# Nanobody swaps against a bacterial HIT domain-containing protein

Target, a bacterial HIT domain-containing protein: MTCIFCQILARELPGEILYEDEDLGVIRDVNPEAPVHLLIIPKRHFDSMNSLDEKTAQIAAKMFLAAKKMAEAHGIQSGYKVLINNGMGAGQQVRHLHMHLMGGWERRQGRR

Starting nanobody, numbered sequentially along the chain: EVQLVESGGGLVQAGGSLRLSCVASGINSSMAFVAWYRQPPGNERDWVATIGIRSTAYADSVKGRFTVSRDNAKNTLYLQMNSLEPEDTATYYCWDVFKDIWGQGTLVTVSS

Here is the predicted structure of the unmutated complex.
Amino acid sequence: MTCIFCQILARELPGEILYEDEDLGVIRDVNPEAPVHLLIIPKRHFDSMNSLDEKTAQIAAKMFLAAKKMAEAHGIQSGYKVLINNGMGAGQQVRHLHMHLMGGWERRQGRR
Amino acid sequence: EVQLVESGGGLVQAGGSLRLSCVASGINSSMAFVAWYRQPPGNERDWVATIGIRSTAYADSVKGRFTVSRDNAKNTLYLQMNSLEPEDTATYYCWDVFKDIWGQGTLVTVSS
């Protein structure tokens, strides 16, 4: 089975890629649940957090730093959520580890 | 070392337009992921807009009036500001998000 996130990051499928480096990519969620809703995705395929081990777990630190920078670059640094749905029983729909970054609710309430 | 220099600020009447430039120079000066911020007099910096690889995002207060663009041949980013309002008065900064480099800013004053 071919992974849609791997294909998007490899430019084999269309996707709104905001940022990319050697380790990860950031795309916009196609079904946003917040005014800002981004997906932070390791380029290496891990099915979920269950696929991480001591040698690969450092990707999580890079994902958190990217989330912080993305929040600042979208003006939501005053309040945002990060969420990983780990496993189908928790609502993971694409079997490739990804972190949701969500925020911007206060932007919609008319703040400056 | 990379340097960012903004230009194009000035005095403009409400309803007018300005185009700001952010020019990058130095070794490894490409601007893959850049945000515009502004600092109104006596206030904190506010996010304005961001341009990434294949994506743009805008603060609600400027959406539809401001447009970011890139000219890779000149290593320059632009902020086109239309329908300016007195509330847009600020020093405008460009920020290379992942290099964490800020320009020195360019002042925009919008008179009523």

All structures here are predicted, and every binding outcome is computed from them rather than measured.

## Ile53Leu

For binding to the target, Ile53Leu is predicted to be very harmful. In the starting design, CDR2 residue Ile53 lies against the target's strand residues Leu18 and Tyr19, sharing a backbone hydrogen bond with Leu18. The mutant cannot be placed reliably, so why moving one side-chain branch costs so much is unclear.

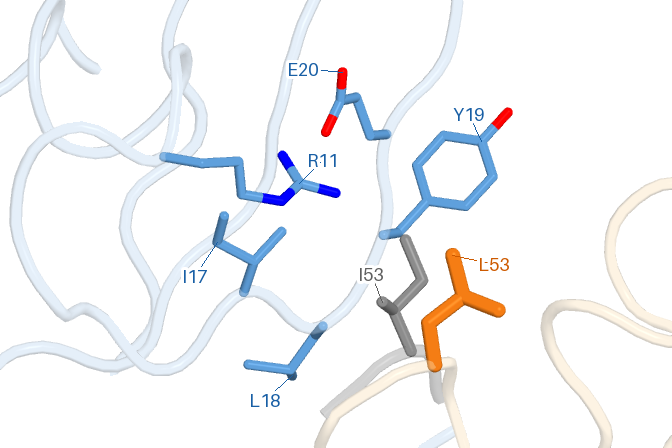
Ile53Leu near target Leu18 and Tyr19, with the mutant laid onto the earlier pose (old side chain gray, new orange, target blue). Only one of the repeated predictions is pictured each time, with dashes for its possible hydrogen bonds; the description keeps to bonds found in a majority of the models.

## Phe33Val + Thr56Pro + Tyr58Phe

For Phe33Val + Thr56Pro + Tyr58Phe, the model expects binding to fall sharply. Phe33, in CDR1, covers a hydrophobic target patch of Leu18, Tyr19, Met70 and Ala73, while Thr56 and Tyr58 only graze the target. No dependable complex emerges. Valine may be too short, or proline may distort CDR2, but the effects cannot be separated.

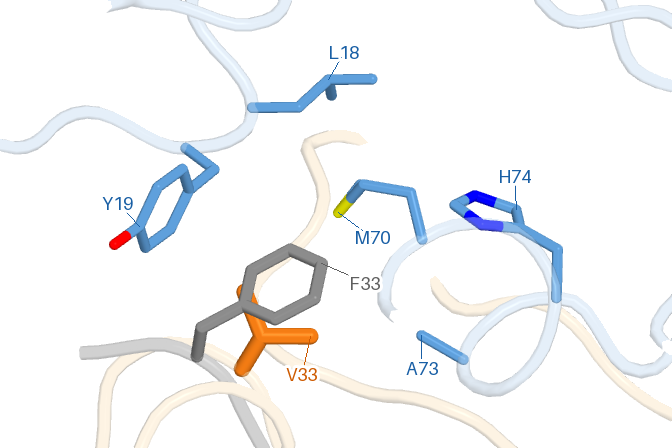
Phe33Val with target Leu18, Tyr19, Met70 and Ala73.

## Gly52Arg

It seems from the prediction that Gly52Arg binds far less strongly than the current lead. Gly52 of CDR2 sits just within reach of target Leu18. The mutant's placement is uncertain, but a long, charged side chain plausibly has no room here.

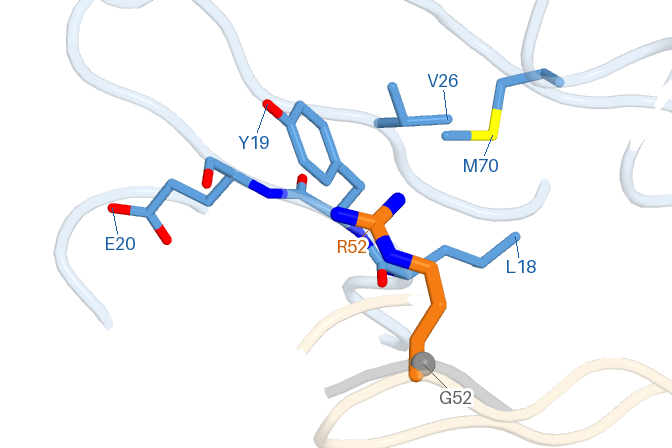
Gly52Arg laid onto the earlier pose, near target Leu18, Tyr19 and Val26.

## Arg54Phe

Relative to the current lead, Arg54Phe greatly weakens the modelled association. CDR2 residue Arg54 holds target Ile17 through a backbone hydrogen bond. Phenylalanine could in principle keep that bond, yet the mutant finds no convincing binding position, and the contacts do not say why.

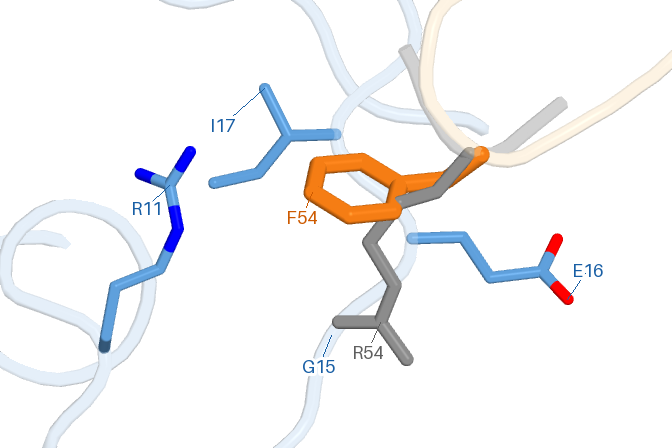
Arg54Phe with target Arg11, Glu16 and Ile17.

## Phe33Leu + Ala57Asp

Against the target, Phe33Leu + Ala57Asp makes for a better predicted binder and becomes the current lead. Leu33 keeps only Met70 from the old ring's patch, while binder Ala32 now meets target Tyr19. In CDR2, Ala57 scarcely reached target Arg28 and His74, whereas Asp57 forms a salt bridge with the arginine and a hydrogen bond with the histidine. That pairing is an appealing explanation, though neither swap is tested alone.

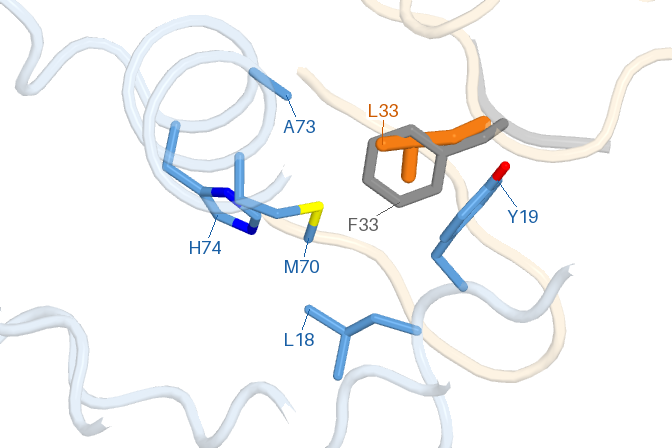
Phe33Leu with target Leu18, Tyr19, Met70 and Ala73.

## Ser55Phe

I'd call Ser55Phe a predicted loser for binding. Ser55 in CDR2 rests against target Glu16 and Leu18, and the ring extends this to Arg28, Leu38 and His74. However, the binder's Asp57 loses its hydrogen bond to His74, and framework Tyr37 loses its bond to target Gln77. The added bulk seems to disturb useful polar contacts.

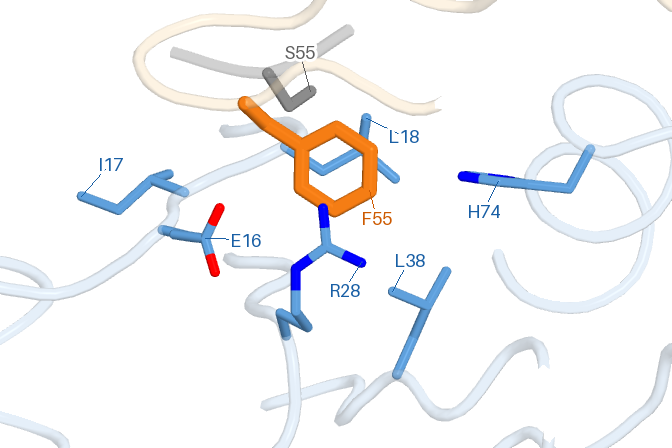
Ser55Phe with target Glu16, Leu18, Arg28 and His74.

## Ile53Leu with Leu33 and Asp57 present

In this background, Ile53Leu is computed to be harmful for binding. Leucine keeps the backbone bond to target Leu18 and still touches Tyr19 and Glu20, but gives up isoleucine's packing against Leu18. A looser fit along the strand may be the cost.

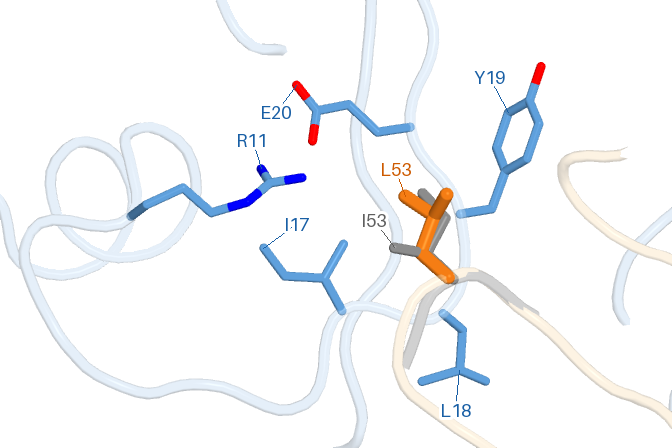
Ile53Leu with target Leu18, Tyr19 and Glu20.

## Tyr58Gln + Phe98Trp

For Tyr58Gln + Phe98Trp, the model expects a steep drop in binding. Position 58 has no lasting target contact before or after. In CDR3, Trp98 keeps phenylalanine's contacts with target Tyr19, Ala66, Lys69 and Met70, adding hydrogen bonds to Tyr19 and Lys69. Binder Ser55 also gains hydrogen bonds, while Asp57 loses its bond to His74. These contacts do not account for so large a drop.

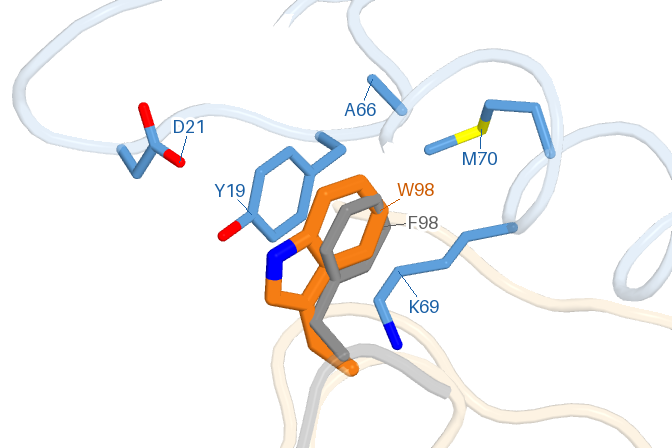
Phe98Trp with target Tyr19, Ala66, Lys69 and Met70.

## Ile53Leu + Arg54Gln + Ser55Ala

The Ile53Leu + Arg54Gln + Ser55Ala mutant appears, in the model, to bind more strongly than the current lead, and replaces it. Arg54 sat near the target's Arg11, another positive charge. Neutral Gln54 removes that pairing, nestles against Glu16 and Ile17, and adds a hydrogen bond to the Ile17 backbone. Leu53 trades Glu20 and Leu18 packing for Ile17, while Ala55 keeps Leu18, which binder Leu33 now reaches too. Since Ile53Leu alone fared worse, the gain probably depends on one or both accompanying swaps.

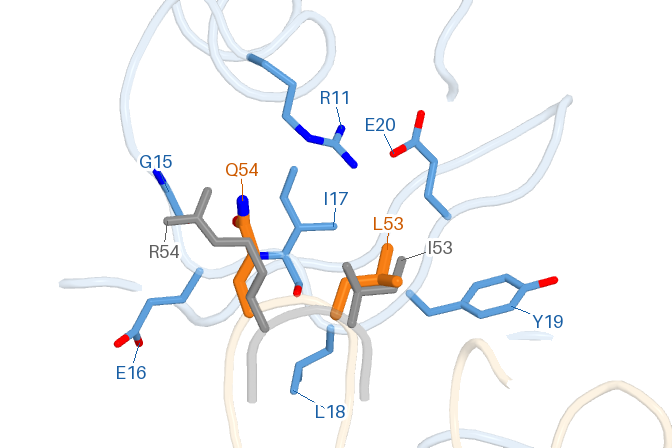
Ile53Leu and Arg54Gln with target Arg11, Glu16, Ile17 and Tyr19.

## Leu33Val + Leu53Trp + Thr56Trp

Compared with the current lead, Leu33Val + Leu53Trp + Thr56Trp severely weakens the predicted association. Val33 keeps target Tyr19 but loses Leu18 and Met70, and Trp53 loses Ile17. Position 56, previously just brushing Arg28, gains a backbone hydrogen bond to it. Thinner hydrophobic coverage may be responsible, though no single swap can be blamed.

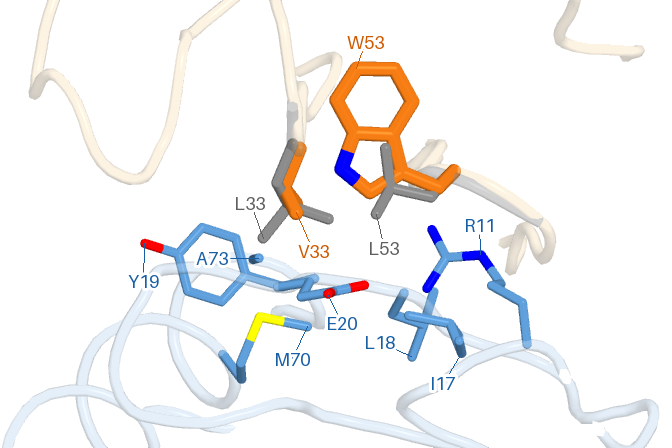
Leu53Trp and Leu33Val with target Ile17, Leu18, Tyr19 and Met70.

## Met31Lys

Met31Lys makes for a better binder in the prediction and becomes the current lead. Neither side chain at this CDR1 position touches the target consistently, and neighboring Ala32 loses its contact with target Tyr19. Lysine generally suits solvent exposure, but the contacts do not explain the gain.

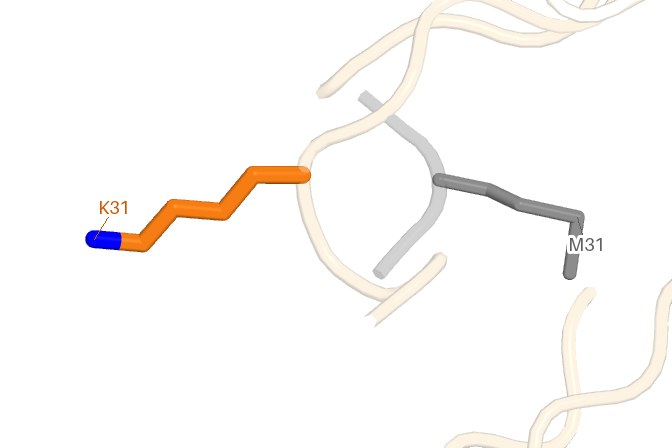
Met31Lys with the old binder laid onto the new pose, and no target residue close enough to draw.

## Gln54Lys + Ala55Asp

I'd call Gln54Lys + Ala55Asp a heavy loser for predicted binding. Lys54 loses glutamine's hydrogen bonds to target Ile17 and only skims the loop. Asp55 forms a salt bridge with target Arg28 but sits near the negative Glu16, and binder Asp57 loses both its Arg28 bridge and its His74 bond. The new aspartate seems to displace an existing partner rather than add one.

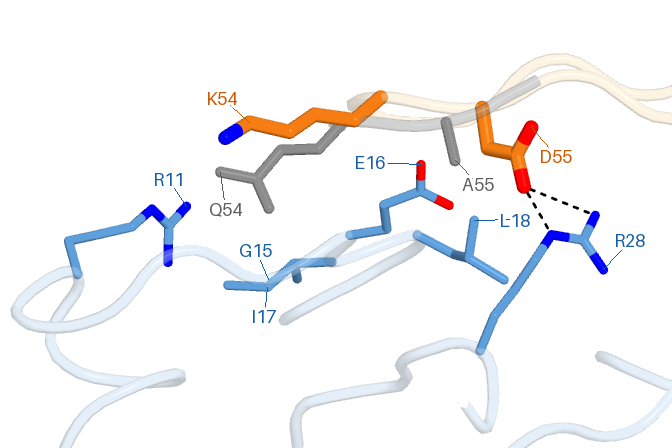
Gln54Lys and Ala55Asp with target Glu16, Ile17 and Arg28.

## Gln54Tyr + Asp100Gln

For target binding, Gln54Tyr + Asp100Gln is expected to be strongly harmful. Tyr54 leans on target Arg11 and Ile17 and keeps the backbone pairing, but loses glutamine's extra hydrogen bond and its Glu16 contact. In CDR3, Gln100 bonds to target Glu72, where aspartate had no stable partner. Elsewhere, binder Tyr37 lets go of Gln77 and Phe98 of Ala66. Together with Arg54Phe, this suggests that rings suit position 54 poorly, although Gln100 could contribute.

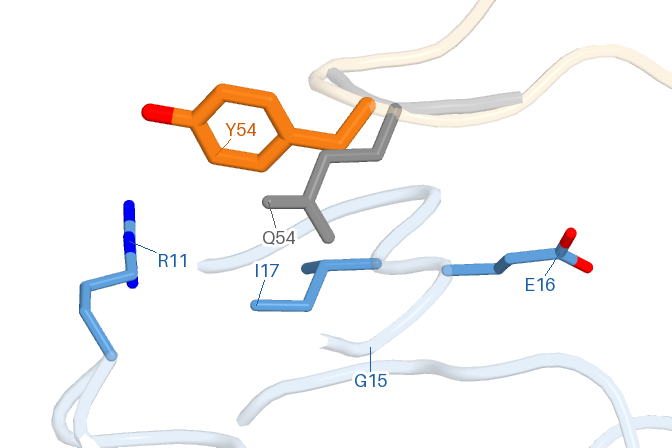
Gln54Tyr with target Arg11, Glu16 and Ile17.

## Leu33Arg + Tyr58Phe + Phe98Asn

For Leu33Arg + Tyr58Phe + Phe98Asn, the model expects binding to fall a long way. It offers no trustworthy arrangement of the complex. Leu33 and Phe98 both cover target Met70 in the current lead, so making them polar probably strips the hydrophobic center of the interface. Tyr58 only grazed target Arg107, and its role is unresolved.

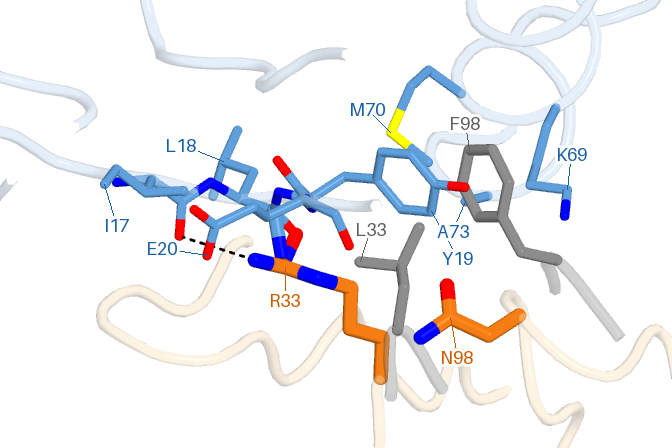
Leu33Arg and Phe98Asn with target Leu18, Tyr19, Lys69 and Met70.

## Thr50Asp + Gly52Gln

The Thr50Asp + Gly52Gln mutant seems, by prediction, to bind much less strongly than the current lead. Thr50 in CDR2 hydrogen-bonds to the backbone of target Ala73, and Gly52 lies at the edge of Ile17 and Leu18. The mutant has no reliable placement. Aspartate cannot normally donate a hydrogen bond as threonine does, and glutamine may crowd position 52, as suspected for arginine.

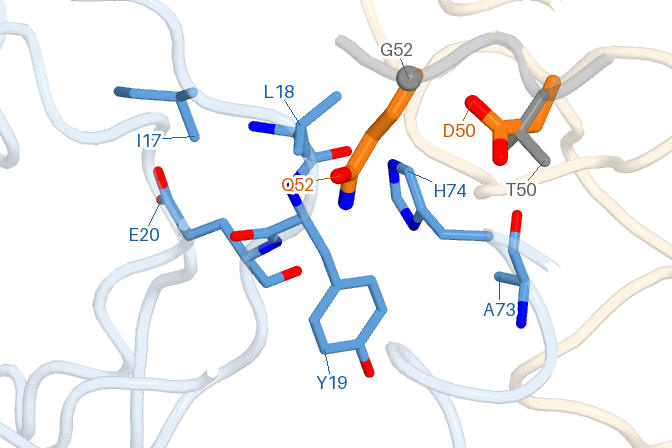
Gly52Gln and Thr50Asp laid onto the earlier pose, near target Ile17, Leu18 and Ala73.

## Phe98Ile

Relative to the current lead, Phe98Ile weakens the computed association. Phenylalanine spans from target Tyr19 to the helix residues Ala66, Lys69 and Met70, whereas isoleucine reaches only Tyr19. Framework Trp47 also loses target Arg107. The smaller side chain appears unable to bridge strand and helix.

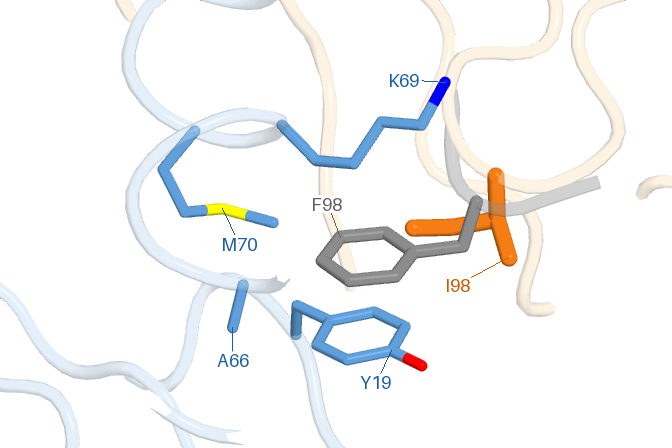
Phe98Ile with target Tyr19, Ala66, Lys69 and Met70.

## The best design

The best design overall carries Met31Lys + Phe33Leu + Ile53Leu + Arg54Gln + Ser55Ala + Ala57Asp. It is predicted to bind far better than the start, with a confidently modelled interface.

Final sequence: EVQLVESGGGLVQAGGSLRLSCVASGINSSKALVAWYRQPPGNERDWVATIGLQATDYADSVKGRFTVSRDNAKNTLYLQMNSLEPEDTATYYCWDVFKDIWGQGTLVTVSS

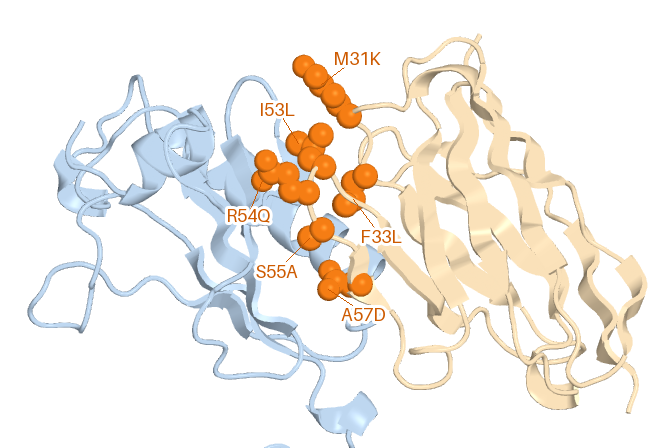
The whole final complex, with the target pale blue, the binder pale orange and the changed side chains as orange spheres.

## What this target wants

The predictions favor hydrophobic cover over the target's Leu18, Tyr19 and Met70, supplied by leucine at binder position 33 and phenylalanine at 98. Mutants with smaller or polar residues there fare worse, as does the one containing Trp98.

In CDR2, they favor backbone pairing of positions 53 and 54 with target Leu18 and Ile17. The preferred set is Leu53, neutral Gln54 and small Ala55, taken together, with glycine kept at 52. Asp57 complements target Arg28 and His74, and every mutant seen to lose its His74 bond falls behind.

Along the target helix, binder Tyr37, Trp47 and Thr50 hydrogen-bond to the backbone of Glu72 or Ala73, while Trp95 and Val97 add packing. These persist throughout the leads, though none is tested alone. Lysine is favored at 31 without a clear contact to explain it.

The predictions argue against side chains at 52, rings or positive charge at 54, and bulk or acid at 55. They favor preserving the existing polar pairs over simply adding contacts.